# Nanobody substitutions against a putative HAD-superfamily hydrolase

The target, a bacterial putative hydrolase of the HAD superfamily: MIKAVIFDMFETLVTLFEGRTYFGEHIAADVGADPTLFRREWHATEEARSTGKYTIEEGLEIVLKKMGLYSEENVRLAASKRKGSLDDTFSNIPDDTIALLEELKKRNIKIGLITNTFSDERDYIRRSLLFPYFDVALISYEQGIVKPDPEMFTRMTDALGLRADECLYVGDGGSRELYAAREAGMHPLQCTWFHDRGYEPHIPCPILDEFDHADHQSEVINFILS

The starting nanobody, numbered sequentially: EVQLLESGGGLVQPGGSLRLSCAASGRTSGIASMGWFRQAPGKGREFVATIDWSSGSTYYGDSVKGRFTISRDNSKNTAYLQMNSLRAEDTAVYYCAATAWADGSSGYVYLKTYWGQGTQVTVSS

This is the structural model for those sequences.
Amino acid sequence: MIKAVIFDMFETLVTLFEGRTYFGEHIAADVGADPTLFRREWHATEEARSTGKYTIEEGLEIVLKKMGLYSEENVRLAASKRKGSLDDTFSNIPDDTIALLEELKKRNIKIGLITNTFSDERDYIRRSLLFPYFDVALISYEQGIVKPDPEMFTRMTDALGLRADECLYVGDGGSRELYAAREAGMHPLQCTWFHDRGYEPHIPCPILDEFDHADHQSEVINFILS
Amino acid sequence: EVQLLESGGGLVQPGGSLRLSCAASGRTSGIASMGWFRQAPGKGREFVATIDWSSGSTYYGDSVKGRFTISRDNSKNTAYLQMNSLRAEDTAVYYCAATAWADGSSGYVYLKTYWGQGTQVTVSS
């Protein structure tokens, strides 16, 4: 019997493709960096940015200094445009997301969050209207580990006081999260309701035939009842 | 564990005001934020307002912006919701929610949301 639903945040509860988007290629264009070199250097800091070692601004400073493009203005510009994109995402939370979370609360199903995030995304999540819905939230920037580390999933079941087989895990499939949830003993469900929003090089996780799928947020309840 | 006690609900005429209080007790040292949700008959819980405990930053649901004000008193571990220009559609049970740091079994920490039992607000002539 499912007693909790555990969600990913981005491309699951909200989408970064709502409104303005601002990713590594846009940073490179704004600061005049070679896009291939910037992508490589930016990616090299991703673990540190995701695990709380660097803020976004610290990661930008490191990369831009290495490339000879550092200025306070360049860091401020890129950080500000990221915030603009996050403003759009968190100002336009889908009604279907809110309806799903409200239905879970009505049914006394616990709600968890496991998300790989950077410093600015963590701040937006914590201040969002979604955050009080989570009975337990594990944010990689605060945890010092990221999906698919099995410890992230063990921390979730420990904090909820539930067995893994009582948990439905819902995510788009990034970071091998569905495989990690299955390995932890949870029931994985791949959501595809934001699948058509991505664009190169931000293509969504492929549909994974070995997992159950939900094409709309309202379908998640069907996997609790079954 | 954090326990939350809501107060200040009641019956009020349209256009009137009420002030809700939420007092936290128990392990209050880790409170990160406090806020309110509400639930009208036959509806799900709707976000009303939240306040970050350290910075005092506030966020409001669209249906209450400009009419409701959330505030805090850290020394009393209490959050307040001032509800002005009340309308019939504000009739609901108002639930306090607090997010606080909790300890995991292996020494990690995580944010956990605690809920109050709710207080009834009825806006009727």

All structures and binding outcomes here are computational predictions, and none has been measured.

## Y108->I

Y108, in the binder's CDR3, packs against and hydrogen-bonds to target R155 and D158. What happens with isoleucine?

Result: The candidate is expected to be a weaker binder, and its placement is uncertain. Isoleucine has neither ring nor hydroxyl, so it probably cannot replace those contacts.

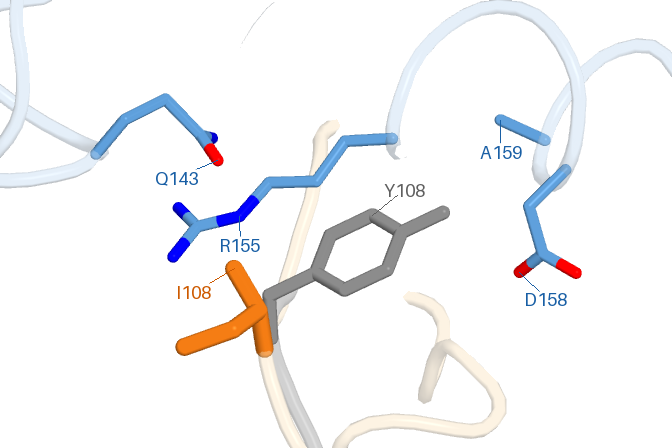
Y108->I beside target R155 and D158, with the old side chain gray, the new one orange and target residues blue. Here and below, any dashes link polar atoms that lie close in one sampled model; the discussion ignores those that don't recur across predictions.

## T99->W

CDR3 residue T99 rests against target F131. How does tryptophan compare?

Result: It is probably inferior by the score. No reliable pose emerges; the large indole may not fit where threonine does.

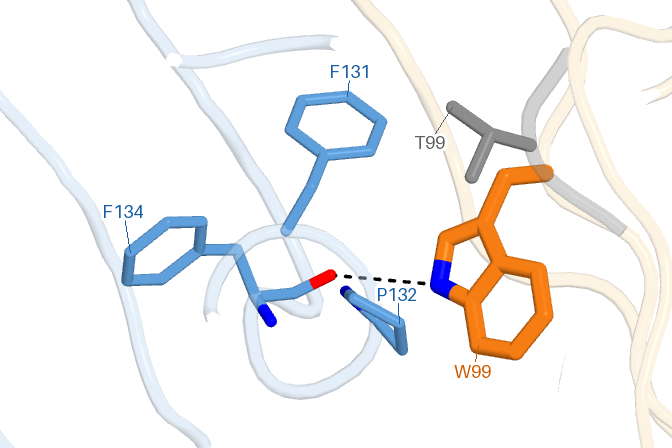
T99->W near target F131, P132 and F134.

## S105->G

S105 in CDR3 hydrogen-bonds to target D158 through both backbone and side chain. What does glycine do here?

Result: A weaker binder is expected, with no dependable pose. Glycine removes the hydroxyl and may also loosen the loop.

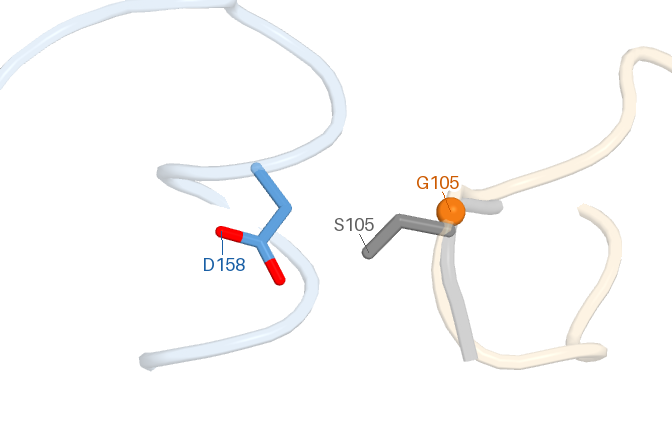
S105->G beside target D158.

## S105->P

How does proline fare in place of the same binder serine, with its two bonds to target D158?

Result: This candidate is inferior by the score and cannot be placed reliably. Proline lacks both the hydroxyl and a backbone NH, likely leaving it nothing to donate to the carboxylate.

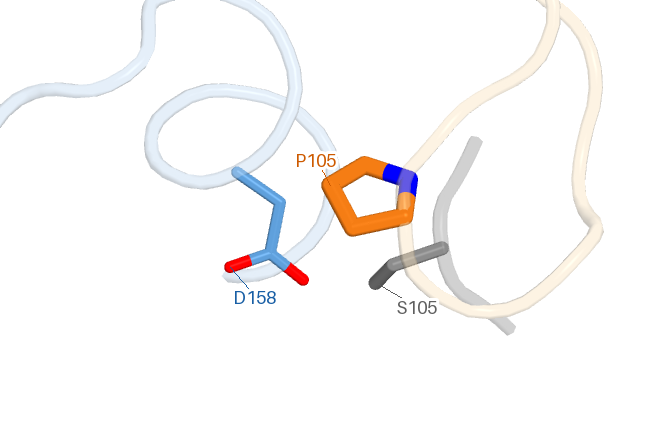
S105->P beside target D158.

## Y110->H/T113->V

In CDR3, Y110 lies against target V136, L138 and A159, while T113 hydrogen-bonds to the target backbone at F134 and D135. What follows from changing both?

Result: The pair is expected to give a weaker binder, with an unresolved pose. Histidine offers less hydrophobic surface and valine has no hydroxyl; either could be responsible.

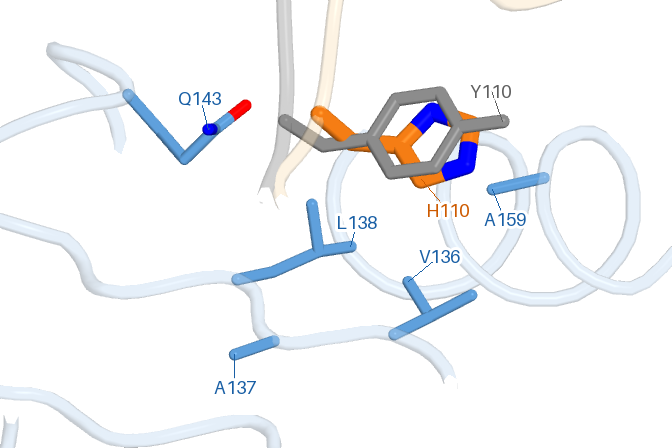
Y110->H, overlaid on the earlier design's pose, near target V136, L138 and A159.

## T50->Q/Y108->R/Y110->V

T50 in CDR2 has no consistent target contact. Binder Y108 holds target R155 and D158, and binder Y110 covers the patch around target V136. How does this combination rank?

Result: It is inferior by the score, and no clear binding mode appears. Losing two aromatic rings is a plausible cause, though the substitutions cannot be separated.

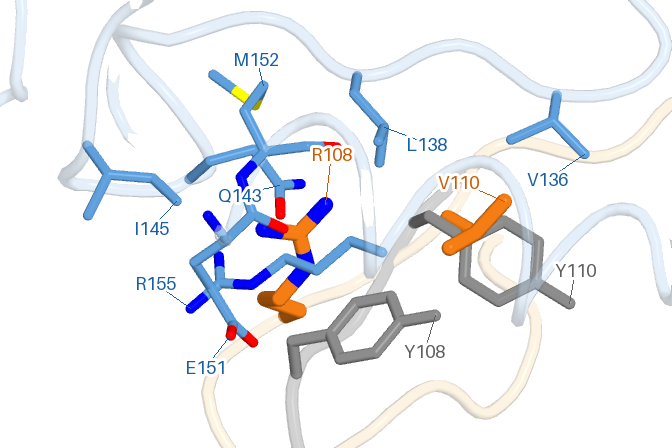
Y108->R and Y110->V, overlaid on the earlier design's pose, near target V136, L138 and R155.

## Y59->W/Y108->Q/T113->L

Y59 in CDR2 packs against and hydrogen-bonds to target R127. Binder Y108 bonds to target R155 and D158, and binder T113 to target F134 and D135. What is the joint effect?

Result: The candidate is expected to be a weaker binder, and its docking is uncertain. Three hydroxyls at the interface disappear together, and any might matter.

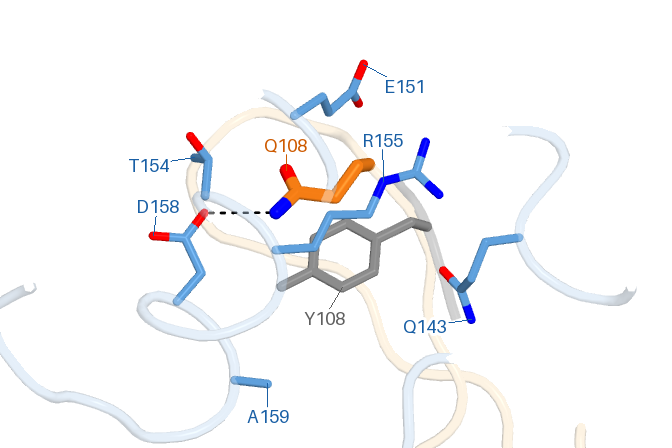
Y108->Q near target R155, D158 and A159.

## D52->N/Y108->W/K112->T

D52 in CDR2 makes no lasting contact, CDR3 residue K112 grazes target D135, and binder Y108 engages target R155 and D158. How do these replacements fare?

Result: By the score they are inferior, with no trustworthy pose. An aromatic ring alone may not suffice at binder position 108, but the other substitutions cloud that inference.

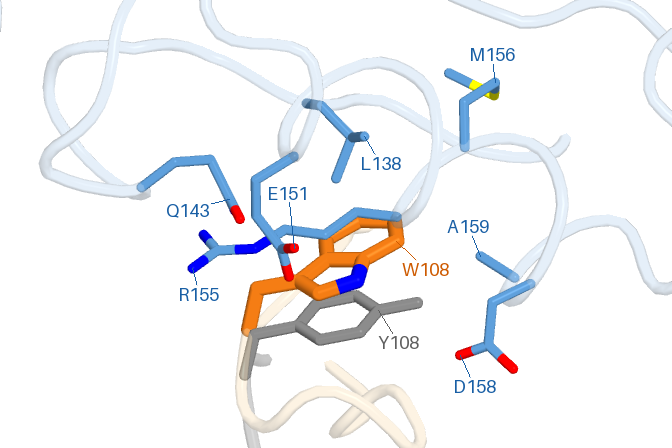
Y108->W, overlaid on the earlier design's pose, near target R155, D158 and A159.

## V109->K/T113->S

V109 in CDR3 bonds through its backbone to target Q143, and binder T113 bonds to the target backbone at F134 and D135. What do lysine and serine bring?

Result: The candidate is expected to be a much stronger binder and becomes the working design. K109 keeps the Q143 bond. S113 keeps the F134 bond, loses the D135 pairing and packs against target P132, which binder A97 and W115 now also reach. Framework F37 trades target Y133 for L129. The smaller serine may allow closer seating around P132, although neither substitution is tested alone.

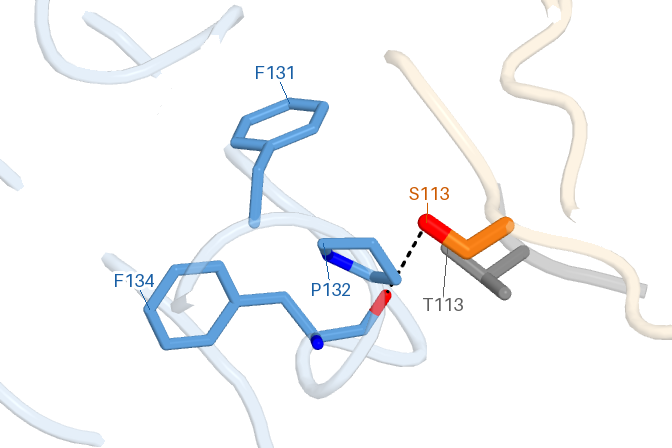
T113->S beside target F131, P132 and F134.

## S105->E

Binder S105 still makes two hydrogen bonds to target D158. How does glutamate compare?

Result: It is inferior to the working design by the score. The backbone bond survives, but the side chain now presses a negative charge against D158. Like glycine and proline, glutamate lacks the hydroxyl, which suggests that this donor matters.

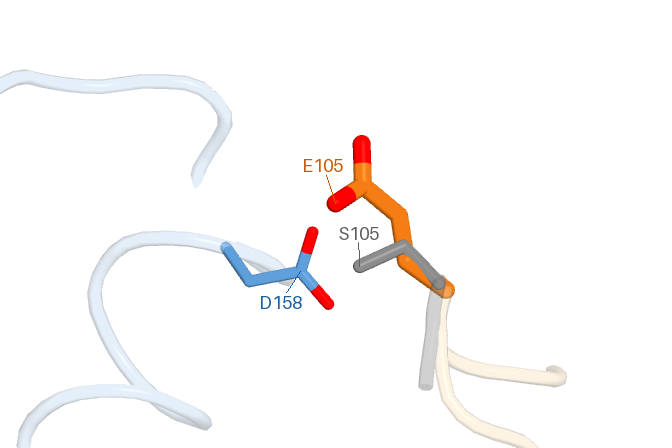
S105->E beside target D158.

## Y59->R/A97->P/L111->R

Binder Y59 contacts target R127, and A97 in CDR3 touches target P132. L111, also in CDR3, packs against target R126 and F131 and pairs backbones with A137. What happens when all three change?

Result: A stronger binder is expected, and this becomes the working design. R59 forms a salt bridge with target D87 and a hydrogen bond to S91, while P97 stays against P132. R111 retains F131 and A137 and gains a salt bridge to target E142, despite nearby positive R122 and R126. Binder D52 now pairs with R126, and binder F37 regains Y133. The added charge pairs plausibly help, but the credit cannot be divided.

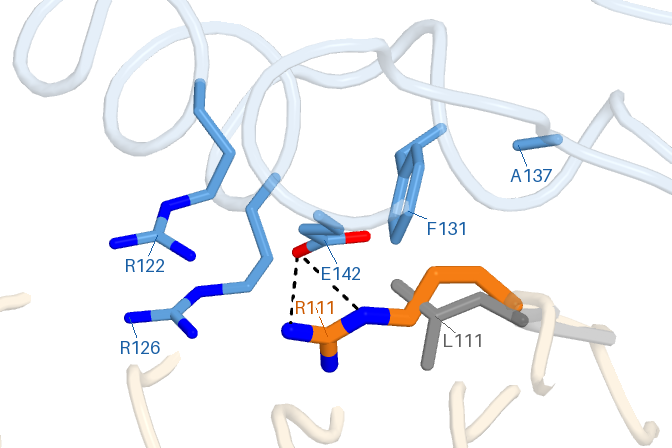
L111->R among target R122, R126, F131, A137 and E142.

## T50->Y/Y110->K/S113->Y

In the working design, T50 bonds to the backbone of target R127, Y110 covers target V136 and A159, and S113 bonds to the target backbone at F131 and P132. How does this trio perform?

Result: It is far inferior by the score and has no settled pose. Tyrosines may crowd two sites held by small residues, and lysine brings charge to a hydrophobic patch.

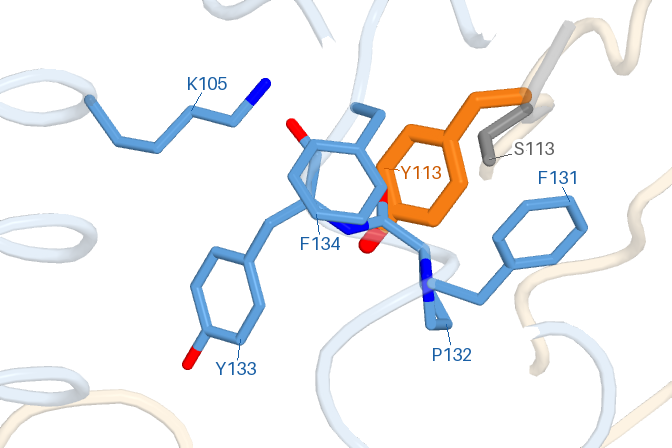
S113->Y, overlaid on the earlier design's pose, near target F131, P132 and Y133.

## S106->I

S106 in CDR3 only brushes target E151. What difference does isoleucine make?

Result: The candidate is expected to be a much weaker binder, and its position is unresolved. So faint a contact does not explain this; a branched side chain might disturb the loop's shape.

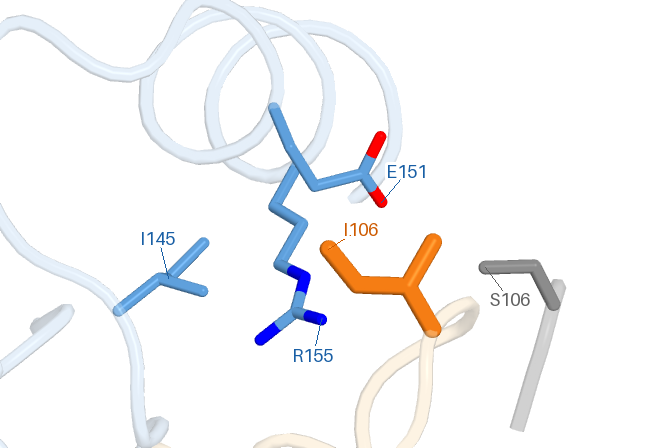
S106->I, overlaid on the earlier design's pose, near target I145, E151 and R155.

## A32->D

A32 in CDR1 sits against target R126. What is the effect of aspartate?

Result: The candidate is superior by the score and is carried forward as the working design. D32 makes a salt bridge and a backbone hydrogen bond with R126. Complementing that positive charge apparently outweighs two lost hydrogen bonds, from binder R59 to target S91 and from binder S113 to target P132.

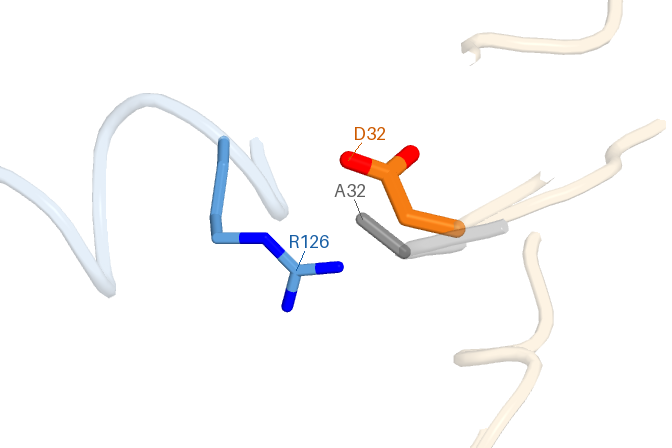
A32->D beside target R126.

## W101->Y

W101 in CDR3 packs against target E142. How does a different aromatic residue fare?

Result: Tyrosine is expected to make a weaker binder. It scarcely reaches E142, suggesting that the broader indole fills this space better.

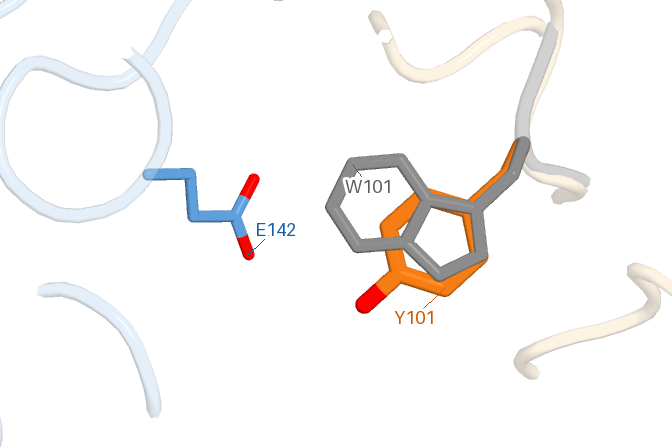
W101->Y beside target E142.

## R59->Y

Binder R59 now hydrogen-bonds to the backbone of target R127. What does restoring the original tyrosine do?

Result: The reversion is inferior by the score. Y59 finds no stable contact, although it touches R127 in the starting design. Arginine's flexible reach seems to suit the present pose better.

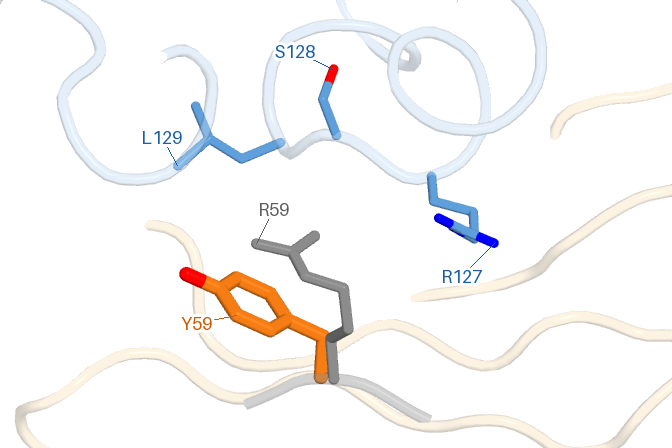
R59->Y near target R127, S128 and L129.

## R59->D/S106->D/R111->T

Binder R59 bonds to target R127, and binder S106 skims target E151. Binder R111 contacts target F131, A137 and E142, close to R122 and R126. What comes of this shift toward negative charge?

Result: The candidate is expected to be a far weaker binder. D59 has no lasting partner, and D106 lies near the like charge of E151. T111 keeps F131 and A137 and hydrogen-bonds to R126, but the E142 salt bridge is gone. Binder D52 also loses its bridge to R126, and binder Y108 loses some contact. Poorer charge matching probably outweighs the few new contacts, though no single substitution can be blamed.

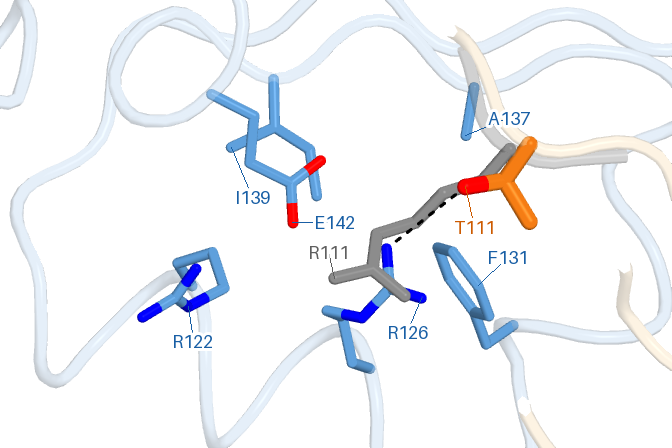
R111->T among target R126, F131, A137 and E142.

## What this target wants from a binder

The best design carries A32->D/Y59->R/A97->P/V109->K/L111->R/T113->S. It is expected to be a far stronger binder than the starting nanobody, and its modelled interface is confident.

Its sequence: EVQLLESGGGLVQPGGSLRLSCAASGRTSGIDSMGWFRQAPGKGREFVATIDWSSGSTRYGDSVKGRFTISRDNSKNTAYLQMNSLRAEDTAVYYCPATAWADGSSGYKYRKSYWGQGTQVTVSS

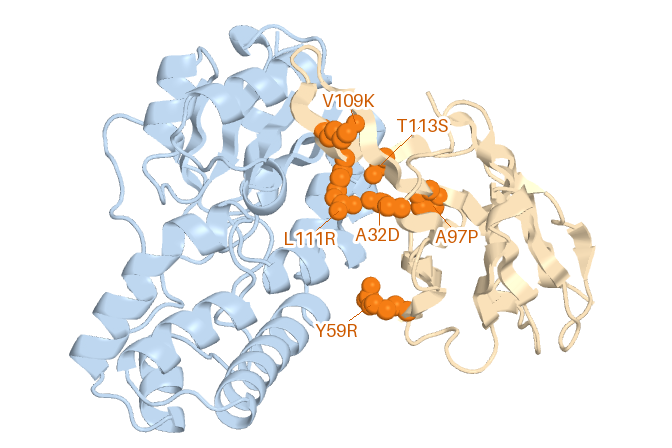
The final complex, with the target pale blue, the binder pale orange and side chains that differ from the start as orange spheres.

The predictions favor an interface carried mainly by CDR3. Target D158 suits the hydroxyls of binder S105 and Y108, whose ring also rests on R155. Binder Y110 covers hydrophobic V136 and A159, and the broad ring of binder W101 meets E142. Around target F131 and P132, compact residues are favored at binder positions 97, 99 and 113, with framework F37, F47 and W115 covering target L129, P132 and Y133.

The predictions also favor locally matched charges: binder D32 and D52 at target R126, and binder R111 at E142. Binder R59 reaches the R127 backbone, while the main chain at binder 109 and 111 bonds to target Q143 and A137. Among the gains, only D32 and R59 have support from single substitutions.

The predictions argue against removing the hydroxyls facing D158, shrinking binder W101, or placing acidic side chains beside target D158 and possibly E151. They also disfavor isoleucine at binder 106, despite that position's faint contact, and probably bulky residues at binder 99 and 113.